# Side-chain changes in a minibinder against a bacteriocin immunity protein

The site on this bacterial immunity protein poses a problem of mixed chemistry. Its helices expose aromatic and aliphatic side chains beside hydroxyl and amide groups, with charged residues close by. A binder has to cover the nonpolar surface without leaving polar groups buried and unpaired.

Target sequence: MNNNKKNQYLEMFLDIADELLQEQKIKSRRDFSSRYLNKCSNYIGSLVYQDKKPSIASGWTLFVNLNRQKQLPQWQKKLSDTLYNMALKD

Starting binder sequence: SELTEEERARLEDDAREQERNIRGLKQLIRDYARGARRARSREGRASNERMLRVAQAALRLIERQYRKTRRKLA

Co-folded model of the target and the binder:
């Protein structure tokens, strides 16, 4: 099975959003888009519908917000590793 | 170079986002450096130092992107 599906990066965002929902830090994916990605409220939902990757910049925004809020420390390494590897591709 | 109003607005949004990320990363760098100094275990120090290196690398990448954005807006 080929694992080159581009939605792995999007799935990570959704997993993080789901954990924030479970911890009651956000009320919805729309809330996630605005408060943790600093994007319009339909940003993550639009990406899901179109099966598109979030921008690298939105990933760094998410990393900064989670770390400044001391939230979801288990994601700190995986998120930064993913973003770093994506940035190395230029 | 000639920008449409829409292109200029998008680049200005990019620049603002990059500026916020730069400030956030600088703060994280300070926090991780302090955490490494105050760590009471070898594991705690190593974790802070690893995250410090990650944040520093990220800062260099985003600062480069910011300079490119600023050149397009000039």
């Amino acid at each position: 099975m080929n694992n080159n599906k581009k939605n792995q990066y999007l799935e990570m965002f959704l997993d993080i959003a789901d954990e924030l929902l479970q911890e009651q830090k956000i009320k919805s994916r729309r809330d996630f888009s605005s408060r943790y990605l600093n994007k319009c409220s339909n940003y993550i939902g639009s990406l899901v519908y179109q099966d598109k990757k979030p921008s690298i910049a939105s990933g760094w925004t998410l990393f900064v917000n989670l770390n400044r809020q001391k939230q979801l420390p288990q994601w700190q390494k995986k998120l930064s590793d993913t973003l770093y590897n994506m940035a190395l591709k230029d | 170079s000639e920008l449409t109003e829409e292109e200029r607005a998008r680049l200005e949004d990019d620049a603002r986002e990059q500026e916020r990320n730069i400030r956030g990363l600088k703060q994280l760098i300070r926090d991780y450096a302090r955490g490494a100094r105050r760590a009471r275990s070898r594991e705690g120090r190593a974790s802070n130092e690893r995250m410090l290196r990650v944040a520093q690398a990220a800062l260099r990448l985003i600062e480069r992107q910011y300079r490119k954005t600023r050149r397009k807006l000039a």

None of these binders has been made or assayed, so every structure and binding effect is a computed prediction.

The starting minibinder has 74 residues and meets the target with two helices. Its first helix runs from target Lys39, past Ala57 and Thr61, to Asn67 and Arg68, while its second lies against target Trp60, Phe63 and Tyr84. Each design below alters the running best, initially this starting binder, and is compared with it.

## 1. Positions 17 and 32

Changing binder glutamate 17 to aspartate and tyrosine 32 to arginine is predicted to weaken binding sharply. In the starting binder, Glu17 forms a salt bridge with target Lys39 and rests on Ala57, while Tyr32 hydrogen-bonds to target Asn67. The variant cannot be placed reliably on the target, and this design alone does not show which change is responsible. Neither is kept.

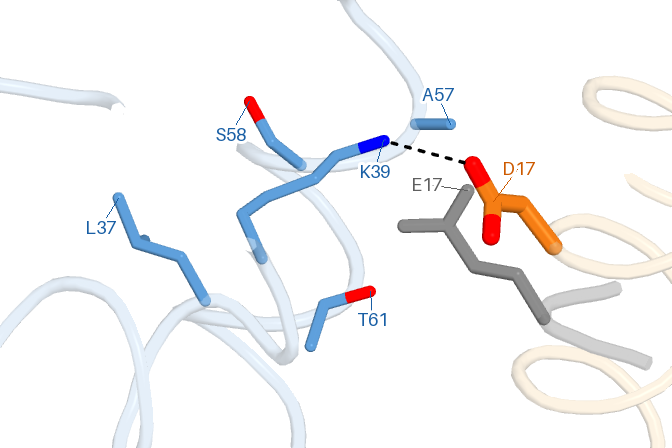
Binder glutamate 17 to aspartate near target Lys39 and Ala57, with the old side chain in gray, the new one in orange and target residues in blue. Throughout, dashed lines are the polar contacts of just the one model drawn; a bond that most other predictions lack is treated as absent in the text.

## 2. Positions 28 and 61

Binder leucine 28 to isoleucine, paired with leucine 61 to tyrosine, is predicted to weaken binding greatly. Leu28 lies against target Phe63, Val64, Asn67 and Arg68, and Leu61 against target Ala87. No dependable complex emerges for the variant. Either isoleucine's branch near the backbone or tyrosine's bulk could spoil the fit, and both leucines stay.

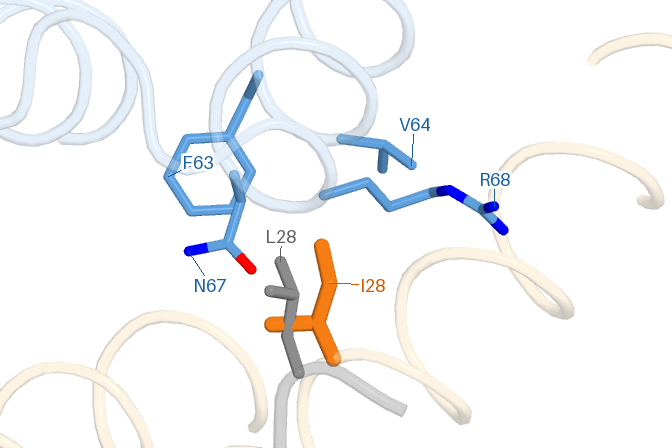
Binder leucine 28 to isoleucine beside target Phe63, Val64, Asn67 and Arg68.

## 3. Position 25

With binder leucine 25 changed to arginine, predicted binding is far weaker. The leucine covers target Phe63 and Val64, whereas the arginine variant has no well-defined binding mode. A long, charged side chain is probably costly to bury against this nonpolar patch. The starting binder remains the running best.

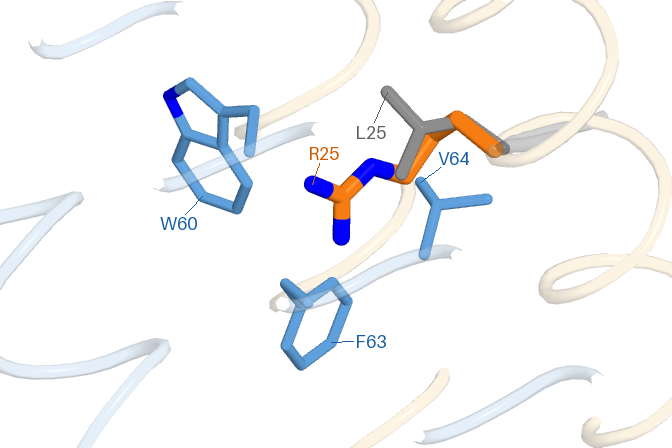
Binder leucine 25 to arginine, laid onto the earlier design's pose, near target Trp60, Phe63 and Val64.

## 4. Positions 17 and 65

Binder glutamate 17 to aspartate, together with glutamine 65 to asparagine, is predicted to strengthen binding. The shorter acid keeps both the salt bridge to target Lys39 and the contact with Ala57. Asn65 grazes target Ala87 and Asp90, where the glutamine had no lasting partner, and binder Arg20 now meets target Asn38.

The gain cannot be assigned to either change, and both enter the running best. Since Asp17 is tolerated here, Arg32 becomes the likelier cause of the loss in design 1.

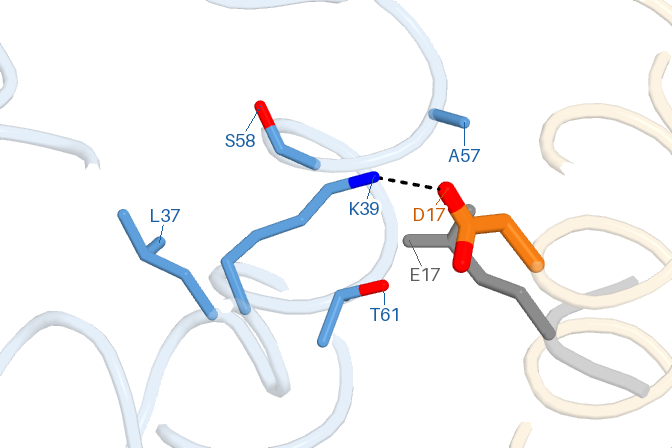
Binder glutamate 17 to aspartate with target Lys39, Ala57 and Thr61.

## 5. Position 21

Changing binder asparagine 21 to tyrosine is predicted to weaken binding severely. The asparagine hydrogen-bonds to the backbone of target Ala57 and to Thr61 while resting against Trp60. With tyrosine, the binder's placement becomes uncertain. The ring probably cannot fit this space or reproduce the amide's bonds, and Asn21 stays.

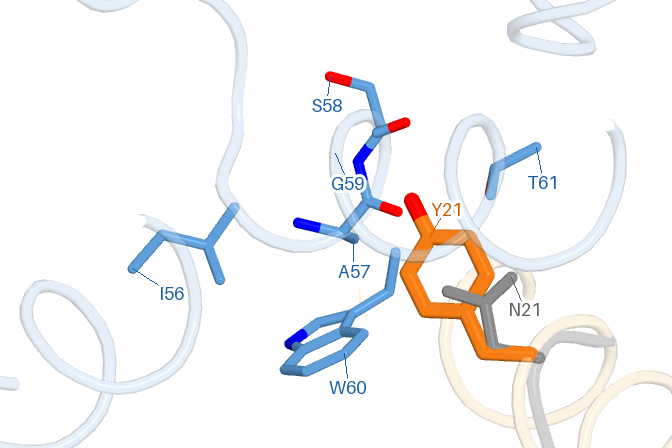
Binder asparagine 21 to tyrosine, overlaid on the earlier design's pose, near target Ala57, Trp60 and Thr61.

## 6. Positions 25 and 32

A large predicted weakening follows binder leucine 25 to lysine and tyrosine 32 to methionine. No trustworthy complex is obtained. Lysine would bring a positive charge to target Phe63 and Val64, as arginine would in design 3, and methionine lacks tyrosine's capacity to donate a hydrogen bond to target Asn67. Either could contribute, and both are dropped.

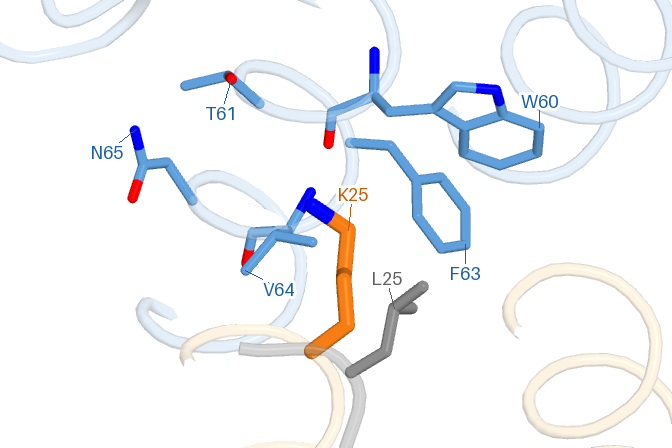
Binder leucine 25 to lysine, superposed on the earlier design's pose, beside target Trp60, Phe63 and Val64.

## 7. Position 54

Binder valine 54 to isoleucine leaves predicted binding essentially unchanged. Both side chains only brush target Phe63 and Ser80, so the extra carbon appears to cover little new surface. The running best keeps valine.

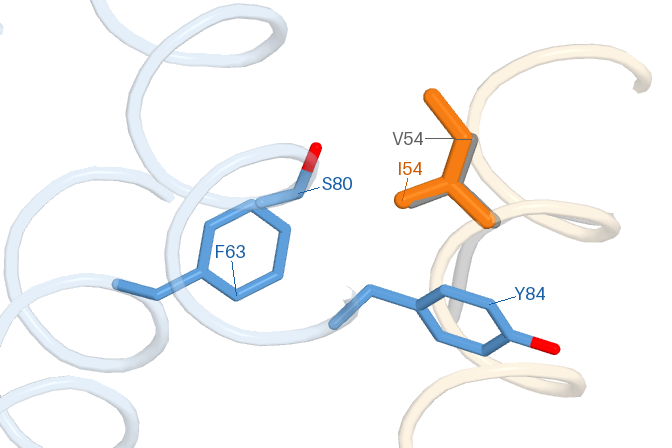
Binder valine 54 to isoleucine near target Phe63, Ser80 and Tyr84.

## 8. Position 65

Predicted binding stays about level when binder asparagine 65 is changed to threonine. The faint contacts with target Ala87 and Asp90 disappear, which suggests that they contribute little. Asn65 is retained.

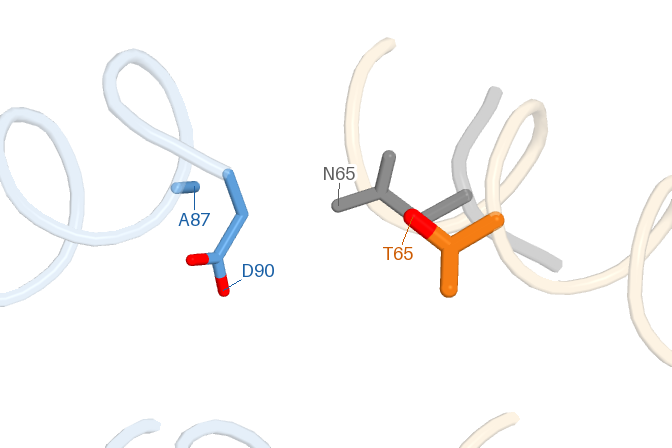
Binder asparagine 65 to threonine near target Ala87 and Asp90.

## 9. Position 31

Binder aspartate 31 to tryptophan is predicted to weaken binding. The aspartate only skims target Arg68, whereas the indole lies against it, and binder Gln27 gains a hydrogen bond to the same arginine. These added contacts do not explain the loss, though removing a negative charge near Arg68 might. The change is discarded.

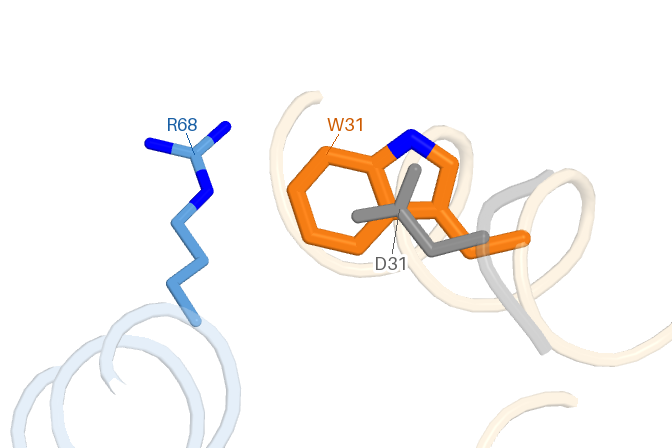
Binder aspartate 31 to tryptophan beside target Arg68.

## 10. Positions 18, 54 and 55

Together, binder glutamine 18 to tyrosine, valine 54 to isoleucine and alanine 55 to serine are predicted to strengthen binding. Tyr18 reaches target Ala57, where the glutamine made no persistent contact, and Ile54 now sits firmly against target Phe63. Binder position 55 has no regular partner before or after.

Added nonpolar contact is a plausible explanation. Ile54 alone made no difference in design 7, so the gain seems to need at least one of the other changes. All three are carried forward.

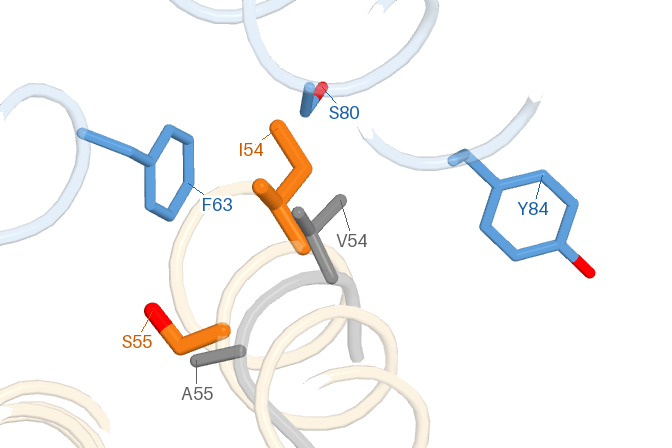
Binder valine 54 to isoleucine and alanine 55 to serine, with target Phe63, Ser80 and Tyr84.

## 11. Positions 17, 21 and 51

Changing binder aspartate 17 to asparagine, asparagine 21 to methionine and methionine 51 to asparagine is predicted to weaken binding drastically. The variant finds no convincing position on the target. It lacks the charge that pairs with target Lys39, the amide that bonds to Ala57 and Thr61, and the methionine that touches Gln76. These effects cannot be separated, and none of the changes is kept.

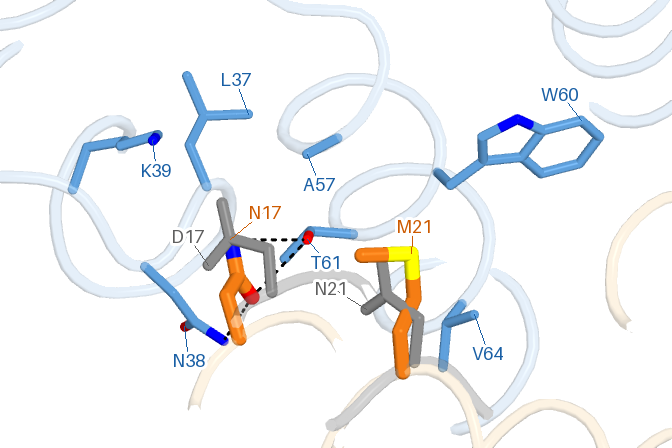
Binder asparagine 21 to methionine and aspartate 17 to asparagine, near target Lys39, Ala57, Trp60 and Thr61.

## 12. Position 28

Binder leucine 28 to tryptophan makes predicted binding much weaker. In the running best, the leucine lies against target Asn67 and Arg68, and the tryptophan keeps both neighbors while adding Val64. The contacts do not account for the result, but the large ring may keep the helix from seating well. It is not adopted.

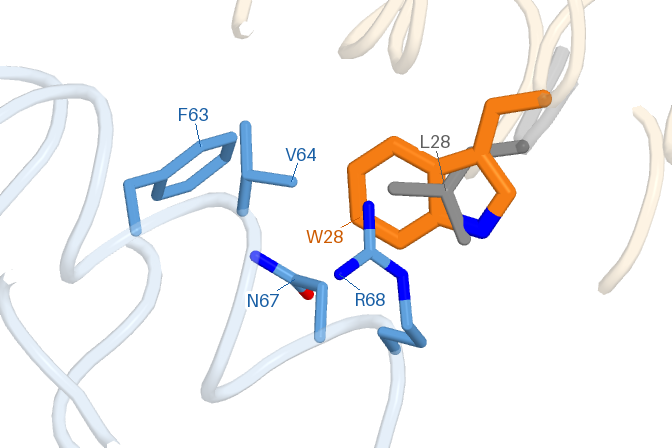
Binder leucine 28 to tryptophan with target Phe63, Val64, Asn67 and Arg68.

## 13. Positions 51 and 58

Binder methionine 51 to leucine, combined with alanine 58 to arginine, is predicted to weaken binding greatly. Leu51 loses the methionine's contact with target Gln76. Arg58 keeps the alanine's contact with target Trp60, extends to Ser80 and Tyr84, and forms a salt bridge with Asp81.

Elsewhere, binder Leu25, Leu28 and Ile54 lose target Val64, Arg68 and Phe63, respectively. The arginine may wedge the surfaces apart, although its effect is not isolated. Both changes are set aside.

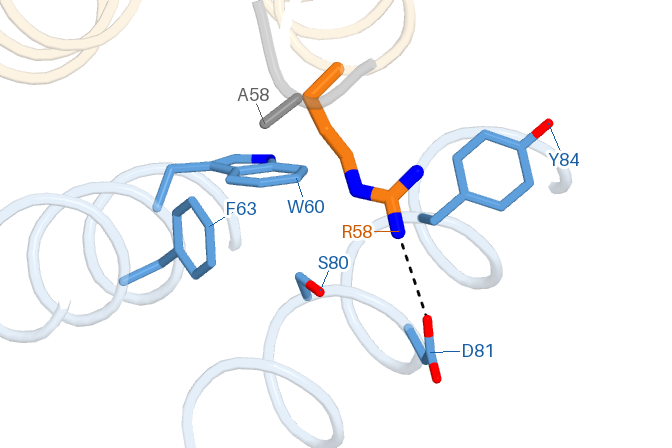
Binder alanine 58 to arginine near target Trp60, Ser80, Asp81 and Tyr84.

## 14. Position 28

Changing binder leucine 28 to asparagine is predicted to strengthen binding. Where leucine only rests against target Asn67 and Arg68, the amide hydrogen-bonds to Asn67 and to the backbone of Val64, while still touching Arg68. A compact polar group seems to suit this partly polar spot better than leucine or tryptophan.

The binder also shifts. Its Tyr32 settles against target Asn67 and bonds to that residue's backbone, its Tyr18 moves from target Ala57 to Trp60, and its Asp13 and Asp17 lose their salt bridges to target Lys39. This design becomes the running best.

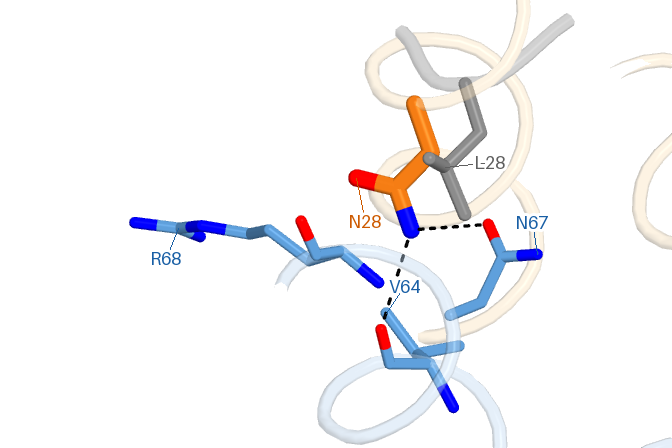
Binder leucine 28 to asparagine beside target Val64, Asn67 and Arg68.

## 15. Position 25

Binder leucine 25 to glutamine is predicted to strengthen binding. The leucine touches target Phe63, whereas the glutamine lies against Val64. Binder Asp17 regains its salt bridge with target Lys39, and Tyr18 returns from target Trp60 to Ala57. In exchange, binder Asn28 loses its hydrogen bond to target Asn67, and Tyr32 no longer rests against that residue.

Glutamine shows no hydrogen bond of its own, so the benefit may come from how the helix settles. It is neutral and shorter than arginine or lysine, which may explain the contrast, although those were tried before Asn28 was present. Gln25 is carried forward.

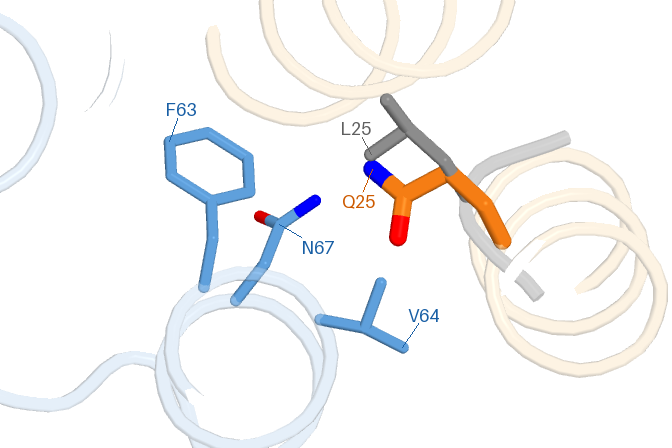
Binder leucine 25 to glutamine with target Phe63, Val64 and Asn67.

## 16. Position 21

With binder asparagine 21 changed to glycine, binding is predicted to weaken. The hydrogen bonds to target Ala57 and Thr61 vanish, as does the contact with Trp60, leaving only a slight touch on Val64. Glycine may also loosen the helix. Since tyrosine fares poorly too, the position appears to need the amide's particular size and bonding, and Asn21 stays.

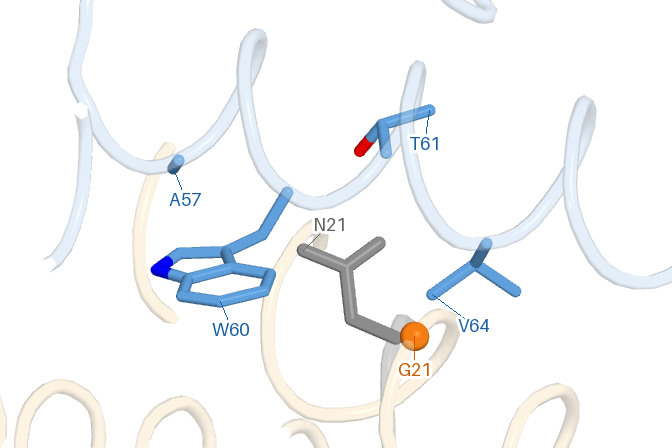
Binder asparagine 21 to glycine near target Ala57, Trp60, Thr61 and Val64.

## 17. Positions 21 and 28

Binder asparagine 21 to alanine, with asparagine 28 to glutamine, is predicted to weaken binding sharply. Ala21 gives up the bonds to target Ala57 and Thr61 and only grazes Val64. Gln28 loses the bond to the target Val64 backbone and just brushes Asn67 and Arg68.

Binder Tyr32 also lets go of target Asn67 and Lys70, and binder Ser55 loses a hydrogen bond that it makes to Asn67 in the running best. Disturbing both amides probably unseats the helix, though the share of each is unknown. Neither change is kept.

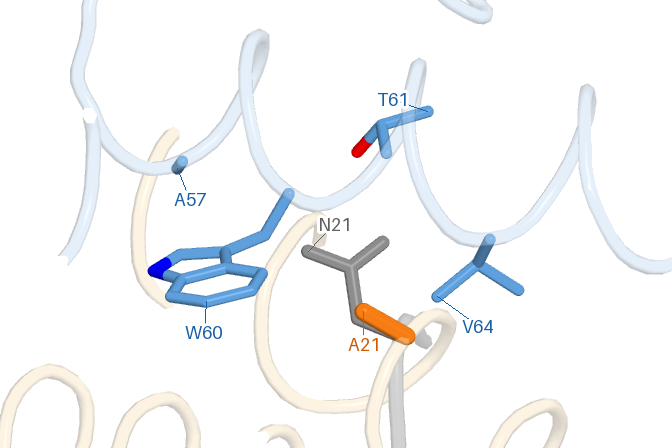
Binder asparagine 21 to alanine near target Ala57, Trp60, Thr61 and Val64.

## The resulting binder

Design 15 is the best overall. Its interface is modelled with confidence, and it is predicted to bind far more strongly than the starting binder. It carries Asp17, Tyr18, Gln25, Asn28, Ile54, Ser55 and Asn65.

Final binder sequence: SELTEEERARLEDDARDYERNIRGQKQNIRDYARGARRARSREGRASNERMLRISQAALRLIERNYRKTRRKLA

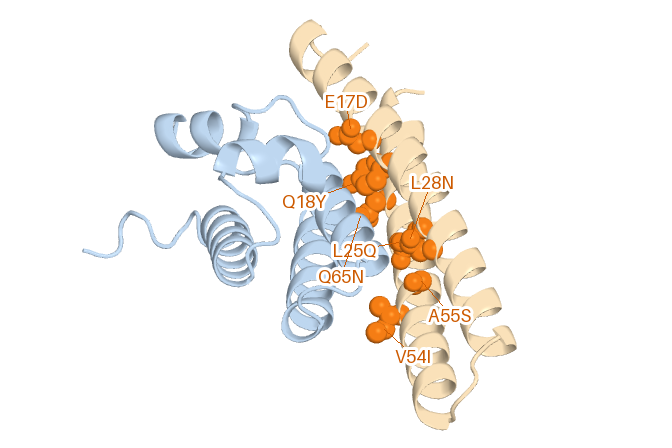
The whole final complex, with the target in pale blue, the binder in pale orange and side chains that differ from the start as orange spheres.

## What the target wants from a binder

Along the binder's first helix, the predictions favor compact, neutral amides. Asn21 bonds to target Ala57 and Thr61, Gln25 lies against Val64, and Asn28 bonds to the Val64 backbone. At one end, binder Asp13 and Asp17 pair with target Lys39, and Tyr18 covers Ala57. At the other, binder Tyr32 meets target Asn67 and Lys70.

On the second helix, the favored design sets nonpolar Ala58, Leu61 and Ile62 against target Trp60, with Phe63 and Tyr84 alongside. Binder Ser55 bonds to target Asn67, and binder Lys68 and Lys72 reach target Asp90. None of these positions was varied alone, so their individual value is less certain.

The predictions disfavor replacing binder Asn21, putting a long, positively charged side chain at 25, or placing tryptophan at 28 or 31. More tentatively, they argue against replacing Tyr32 or putting arginine at 58. Extra contacts from a large side chain do not by themselves improve predicted binding at this site, which appears to reward close fit and well-placed hydrogen bonds.